# Reading a Minibinder Against Ribosomal Protein uS7, Substitution by Substitution

Target, small ribosomal subunit protein uS7 from a Planctomycetota bacterium: MPRNYKSTAVLQRPDPRFQSMLATKIINKLMYSGKRSTAQEIFYDALALAQKKLNVEDQAEIFNKAVENIRPAVEVRSKRVGGANYQVPREVKRARQQSLAIRWLVDNARKKKGKPMANRLSEELVDAFNGTGASVAWKEAVHKMAEANRAYAHYAR

Starting binder, a 72-residue minibinder: DDISFKEFFKKIFAAVEEYEKLLKKVLKKEDLSKDDAKEIQKMNNEVMSTQDPERFLKLLKEAIKFFKKILQ

This is the structural model for those sequences.
């Protein structure tokens, strides 16, 4: 491929059950050793568990709303000005918002203990769907830290 | 367990709220020394560079303690 080759995300297909690239990206993050069908089972089982608890008719609504609630709008980025590093608030581009939300969702589910991954992911999905849980709390912390660094915002210009 | 996990992230958010409040106050302090301003910037850079929540909370608490000393 030429040097301007895009990420592997361009080569992927929507998840066949939901016709959703978001579902595909979550399954990819869950995947170990290329075992896509295992990761799909975990994701579908987690959605079934979450659906039962949330009493939501559309399983796609569960992961769409959970990810939406986790996506950060702003973050802090380091910028070098005059030989010094400053922490500067910056808007997060849409693709990165989704990548961060997926990362936080799956990583926080994995940190839970004493239960199968489908149950762990279901719990994090339920919490995020309701606007709470570790992933949303981390997103809120990221936003608050961006606000704390507002004094340095002029370096972003 | 799930309770300990959720309470840990609640502690992080509470520390972040206190950090924001104190950082704004120290940066507005009229007689802030150049040495203190540099240390504040250094601590802020270190806090913002970590991706590990446990280290993040530890660094926040250390910075909060320093900010309170500046403001007393």

The site on the target was mostly helical. A greasy stripe of A134, W138, A141, M145, A148 and Y152 ran through it, edged by charged residues such as K111, K144, E140 and E147. A strand carrying V76, N85, Y86 and Q87 lay alongside. The binder's helix 1 covered most of the stripe, helix 2 reached the strand, and helix 3 leaned on W138 and M145.

Every structure and every outcome below was computed by a model, and none was measured in the laboratory. Each step compared a variant with the current lead, which at first was the starting binder.

## Step 1: E20G, K24R, N45D and L60N

This variant was expected to be a weaker binder, so the current lead stayed. On helix 1, E20 had formed a salt bridge with target K144 and lain against E147 and A148, while G20 only grazed A148. K24, also on helix 1, had paired with target E147, but R24 rested on A151. On helix 2, N45 had hydrogen-bonded to Q87 and to the backbone of N85, and D45 kept only the Q87 bond. L60 on helix 3 lost a faint touch on M145 when it became N60. Losing E20's charged side chain probably hurt, though four changes came together.

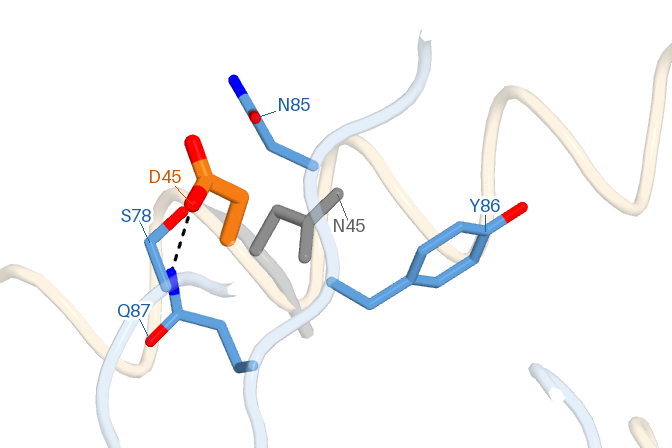
N45D, with target residues S78, N85, Y86 and Q87; the old side chain is gray, the new one orange and the target blue. Each close-up shows one of several predicted models, with close polar atoms joined by dashes; the description keeps to bonds found in a majority of the models.

## Step 2: K6L, F13Y, Q41V and N44D

Here the prediction was a far weaker binder, and the current lead was kept. The model found no placement it could trust, so there were no new contacts to read. In the lead, helix 1 had offered K6 in a salt bridge with target D127 and F13 against E140. On helix 2, Q41 had bonded to the backbone of N85 and covered Y86, while N44 had bonded to N149. One likely factor is that leucine and valine cannot replace the polar contacts of K6 and Q41, but the set cannot be untangled.

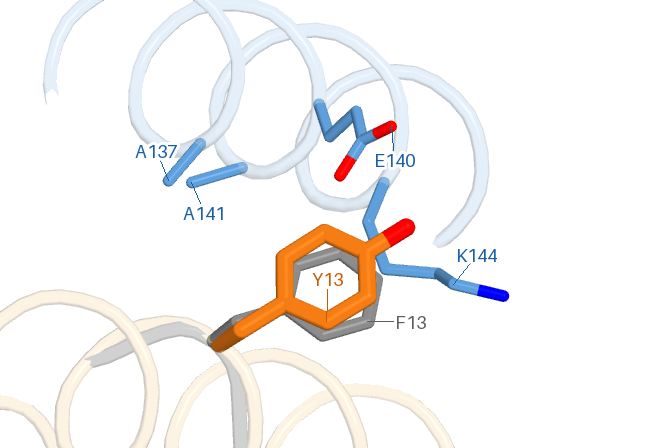
F13Y laid onto the earlier design's pose, near target residues A137, E140, A141 and K144.

## Step 3: D2A and Y19H

Both substitutions fell on helix 1, and together they were expected to make a far weaker binder. The current lead did not change. D2 had paired with target K115, although E123, of like charge, sat close by; A2 touched nothing steadily. Y19 had rested on M145, whereas H19 only skimmed M145 and Y152. The salt bridge between the binder's K6 and target D127 also vanished. Alanine has no charge to offer K115, which may account for part of the loss.

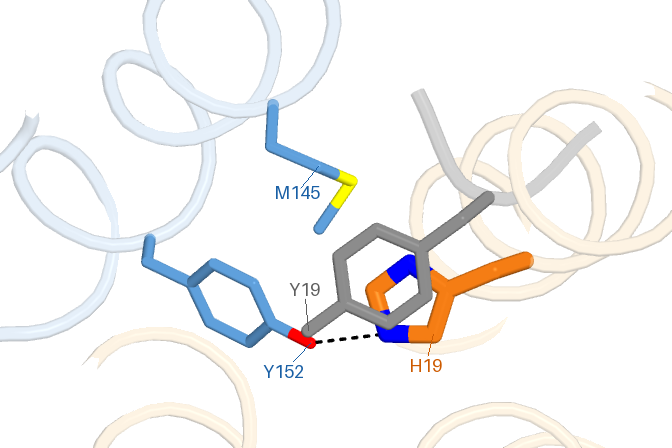
Y19H beside target residues M145 and Y152.

## Step 4: E20D

Tested alone, this helix 1 substitution was expected to give a weaker binder, and E20 stayed in the current lead. E20 had bridged K144 and lain along K144, E147 and A148 of the target. D20 kept only A148. The binder's neighboring E17 picked up a salt bridge with K144, yet the prediction still fell. Aspartate carries the same charge on a shorter side chain, so reach was probably the problem.

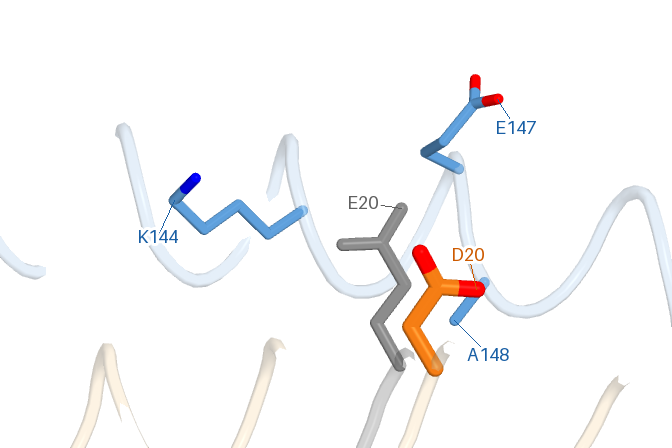
E20D, with target residues K144, E147 and A148.

## Step 5: L23M and N45Y

A weaker binder was expected again, leaving the current lead in place. L23 on helix 1 had sat on target A148, and M23 shifted to Y152. On helix 2, N45 gave up its hydrogen bonds to Q87 and to the backbone of N85; Y45 simply lay against Q87. A bulky ring may be a poor stand-in for a compact polar group here, though L23M could share the blame.

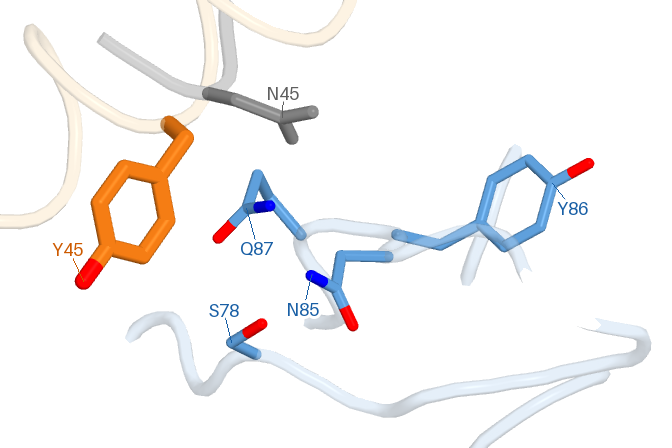
N45Y, with target residues S78, N85, Y86 and Q87.

## Step 6: D2S, F5I, I12A and E20R

All four sat on helix 1, and the variant was expected to be a far weaker binder than the current lead, which remained. S2 lost the salt bridge with target K115. F5 had covered N108, K111 and A134, but I5 settled on K111 and K112. A12 no longer reached W138, as I12 had. R20 still lay along K144, E147 and A148, now with its positive charge near that of K144. Like charges repel, a plausible contributor among several.

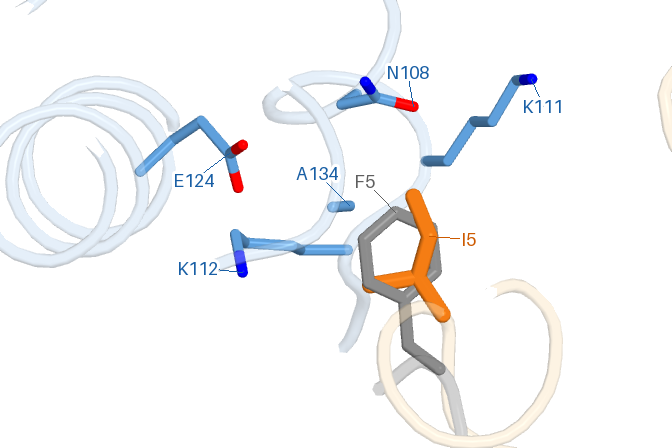
F5I, with target residues N108, K111, K112, E124 and A134.

## Step 7: F13E, E20S, L27F and N44Q

The outcome was a far weaker expected binder, with no change to the current lead. Once more the model gave no dependable placement, so only the old contacts can be described. On helix 1, F13 had rested on target E140, E20 had bridged K144, and L27 had covered Y152. On helix 2, N44 had bonded to N149. F13E would bring a negative charge toward E140, which is likely unfavorable, but no single substitution can be held responsible.

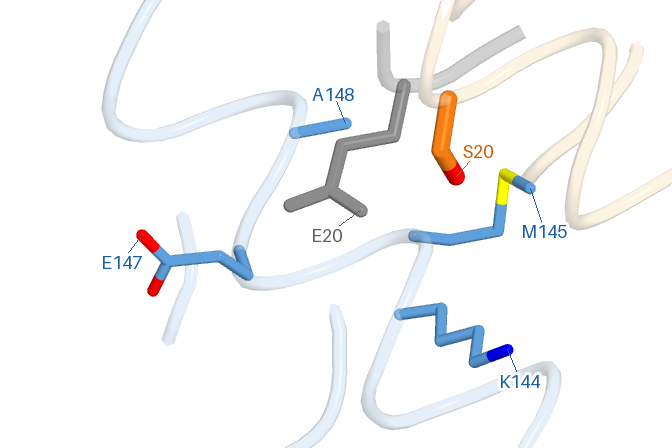
E20S, with target residues K144, M145, E147 and A148.

## Step 8: E20L

On its own, this helix 1 substitution was expected to make a far weaker binder, and the current lead kept E20. L20 still lay on target K144 and A148 but lost the salt bridge with K144 and the contact with E147. Elsewhere, the binder's K6 let go of D127 and I12 let go of W138. Leucine is close to glutamate in size but uncharged, so the missing charge is the likeliest reason.

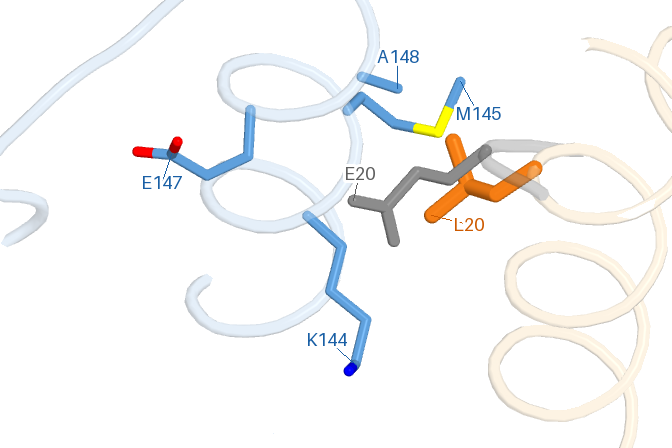
E20L, with target residues K144, M145, E147 and A148.

## Step 9: E20D, L23M, L27I and N44F

Expected to be a weaker binder, this variant was set aside and the current lead stayed. On helix 1, D20 only brushed target A148, M23 moved from A148 to Y152, and I27 moved from Y152 to Y155. On helix 2, F44 traded N44's hydrogen bond to N149 for broad contact with Q87, M145 and N149. A phenylalanine side chain cannot hydrogen-bond as asparagine does, which may have mattered, but the four effects are mixed.

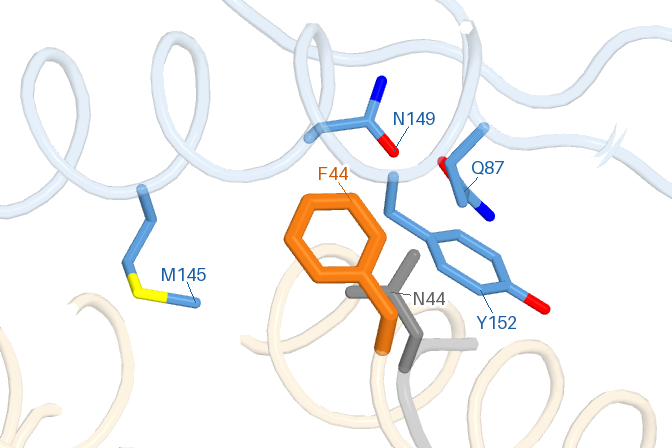
N44F, with target residues Q87, M145, N149 and Y152.

## Step 10: F9L, F13H, E17M and M48E

This set was expected to yield a far weaker binder, so the current lead held. No reliable placement emerged. Previously, helix 1 had set F9 against target A134 and W138 and F13 against E140, with E17 just grazing K144. M48, on helix 2, had nestled among V76, Q87 and M145. A charged glutamate probably suits the greasy V76 and M145 badly, though the other three changes may have weighed as much.

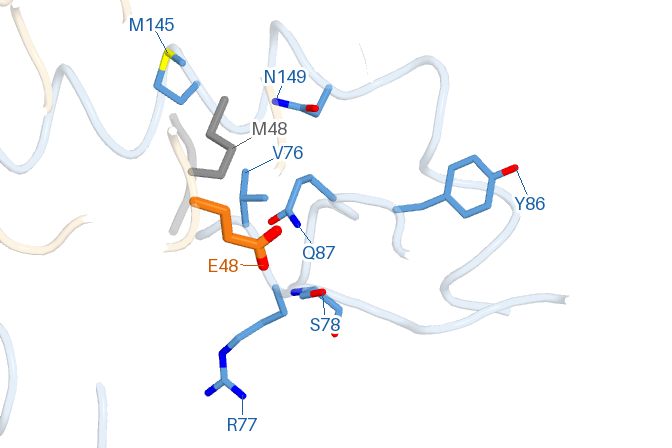
M48E laid onto the earlier design's pose, near target residues V76, R77, S78, Y86, Q87, M145 and N149.

## Step 11: Q51D

In the loop between helices 2 and 3, this single substitution was expected to make a stronger binder, and it became the current lead. Q51 had made no steady contact with the target, and D51 did no more than brush W138. The contacts do not explain the gain.

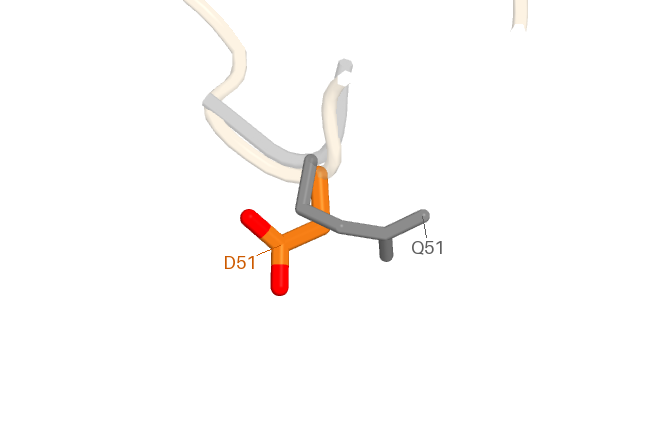
Q51D in its loop, with no target residue close enough to be drawn.

## Step 12: F5Y, F8L, F9Y and I40M

A stronger binder was expected, and all four substitutions joined the current lead. On helix 1, F5 had covered target N108, K111, K112 and A134. Y5 instead hydrogen-bonded to T132 and to the backbone of G133 while resting on G133 and A134. Y9 kept W138 and exchanged A134 for A137. Position 8 touched nothing before or after, and M40 on helix 2 lightly met Y152. The salt bridges from D2 and K6 were lost, yet the prediction rose. Tyrosine keeps the ring and adds a hydroxyl that can hydrogen-bond, a likely help at position 5, though the four were never separated.

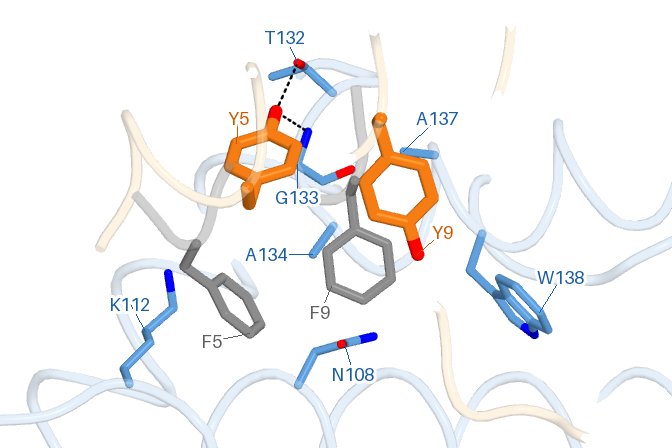
F5Y and F9Y, with target residues N108, K112, T132, G133, A134, A137 and W138.

## Step 13: D2M

Made alone at the start of helix 1, this substitution was expected to leave binding about unchanged, and the current lead kept D2. In this lead D2 no longer held a steady contact with the target, and M2 found none either. With nothing to lose or gain there, a level result makes sense.

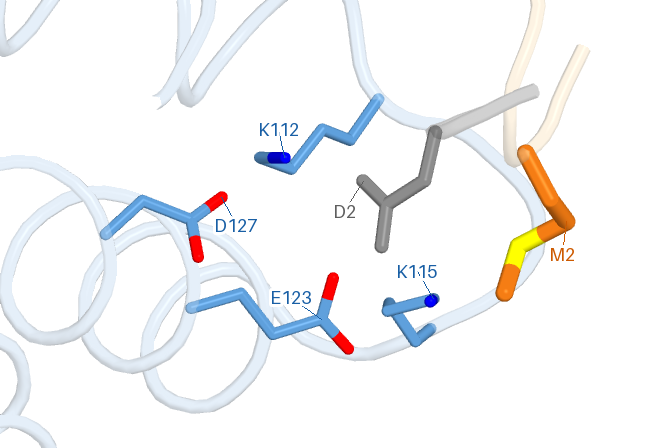
D2M, with target residues K112, K115, E123 and D127.

## Step 14: Q41R and F56L

The pair was expected to be a stronger binder and became the current lead. On helix 2, Q41 had bonded to the backbone of N85 and rested on Y86. R41 gave up that bond and lay across A84 and Y86 of the target. L56 on helix 3 kept the same partners as F56, W138 and M145. Arginine's longer side chain may cover more of the strand, but the gain belongs to the pair.

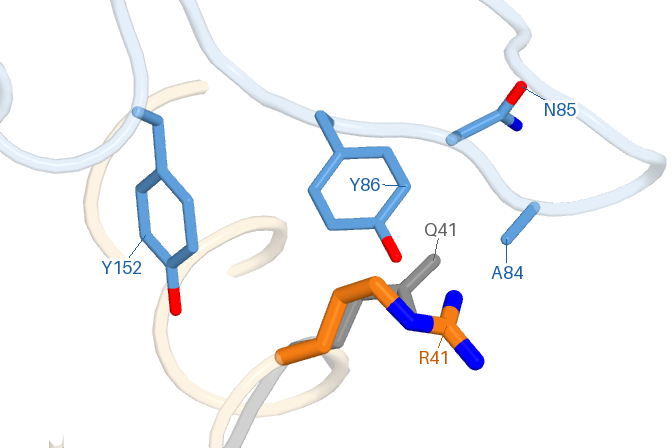
Q41R, with target residues A84, N85, Y86 and Y152.

## Step 15: D2G and P53M

This double change was expected to be a weaker binder, and the current lead stayed. D2 had by now formed a salt bridge with target K112, which G2 could not make. At the start of helix 3, M53 still covered W138 as P53 had. Y5 lost its bond to T132, while Y9 gained bonds to the backbones of A134 and W138. The missing charge at position 2 may have cost something, but P53M was not tested apart.

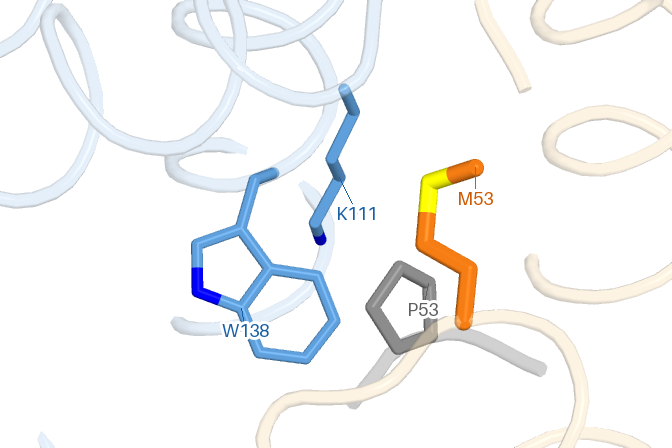
P53M, with target residues K111 and W138.

## Step 16: F13K

Alone on helix 1, this substitution was expected to produce a weaker binder, so F13 remained in the current lead. F13 had spread over target A137, E140, A141 and K144, and K13 touched only K144. Lysine lacks the greasy ring and shares K144's positive charge, a reasonable explanation for the drop.

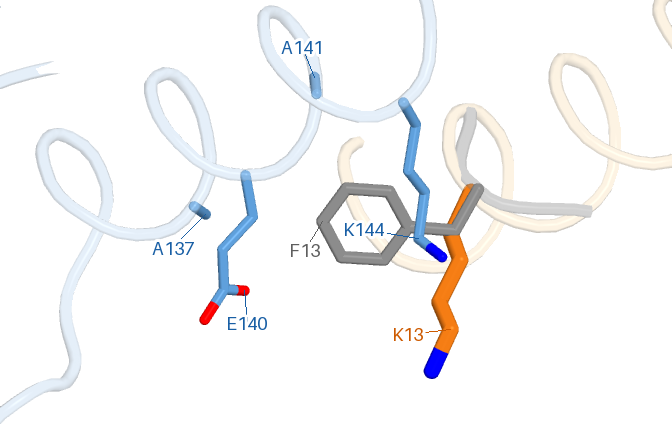
F13K, with target residues A137, E140, A141 and K144.

## Step 17: R41K and L56F

The expectation was a weaker binder, and the current lead kept R41 and L56. K41 held on to target Y86 but lost A84. F56 met the same W138 and M145 as L56. Nearby on helix 2, N45 lost its bond to the backbone of N85. Lysine's slimmer end group probably covers less of the strand than arginine's, though F56 may also have played a part.

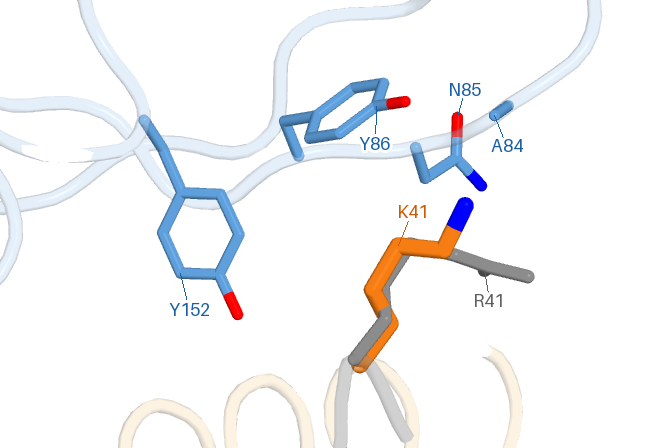
R41K, with target residues A84, N85, Y86 and Y152.

## Step 18: Y9F and L56K

Together these were expected to make a weaker binder, and neither was carried forward. F9 on helix 1 kept target A137 and W138, and K56 on helix 3 kept W138 and M145, so the contacts alone say little. A charged lysine against such greasy neighbors is one likely cost, and the hydroxyl lost from position 9 may be another.

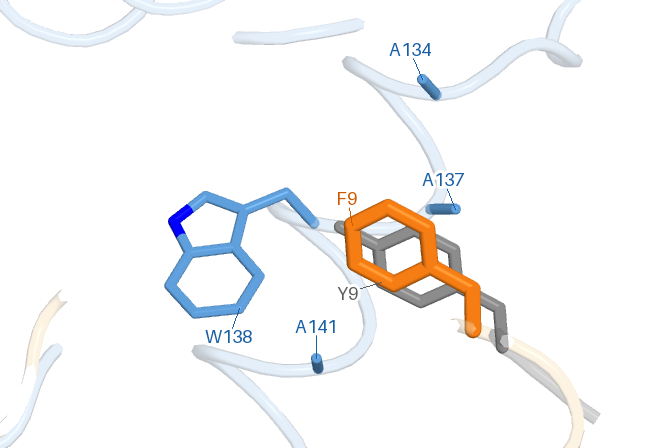
Y9F, with target residues A134, A137, W138 and A141.

## Step 19: E17R and L56I

This pair was expected to bind about as well as the current lead, which was left as it was. R17 on helix 1 lay on target K144 despite the like charge, where E17 had scarcely reached it. I56 on helix 3 only grazed W138. Y5 lost its bonds to T132 and G133, while K6 gained contact with G133 and A134. Gains and losses may have offset each other, but the contacts do not settle it.

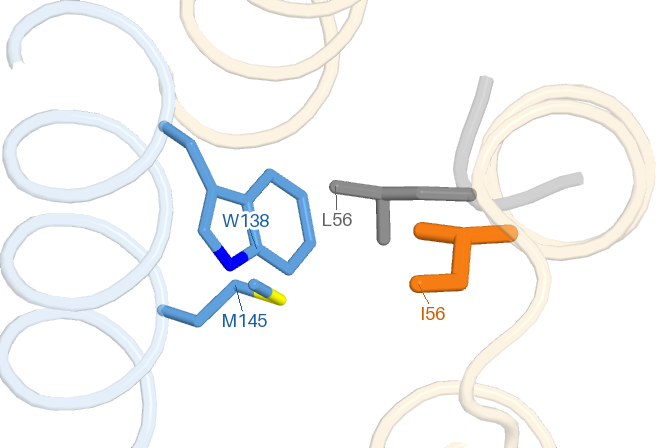
L56I, with target residues W138 and M145.

## The best design

The lead from step 14 finished as the overall best, carrying F5Y, F8L, F9Y, I40M, Q41R, Q51D and F56L. It was expected to be a far stronger binder than the starting design.

Best design: DDISYKELYKKIFAAVEEYEKLLKKVLKKEDLSKDDAKEMRKMNNEVMSTDDPERLLKLLKEAIKFFKKILQ

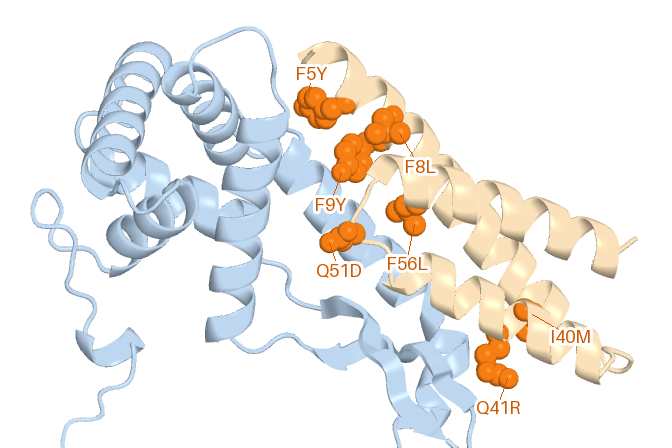
The whole final complex, target pale blue and binder pale orange, with the side chains that differ from the start as orange spheres.

## What this target wants from a binder

The predictions favor a helix 1 that lays aromatic side chains along the target's helical stripe. Position 13 has the clearest case: phenylalanine spans A137 to K144, and lysine alone was worse. Tyrosines at 5 and 9 came with a gain, the first bonding near T132 and G133, though always alongside other changes. Position 20 favors glutamate: aspartate and leucine each lost ground alone, even though the final design no longer shows its salt bridge with K144.

On helix 2, arginine at 41 looks best for covering A84 and Y86. Asparagines at 44 and 45, bonding to N149, Q87 and the backbone of N85, are worth keeping, as is a greasy M48 between V76 and M145; their replacements all lost, but only in mixed sets. On helix 3, position 56 seems to want a greasy, uncharged side chain against W138 and M145, with leucine favored and isoleucine tolerable.

Position 2 appears forgiving, since methionine changed nothing when tested alone. Aspartate at 51 helped for reasons the contacts do not show. What the predictions advise against is shortening or neutralizing E20, placing a charge at position 13, and stripping hydrogen-bonding side chains from the edge that faces the strand.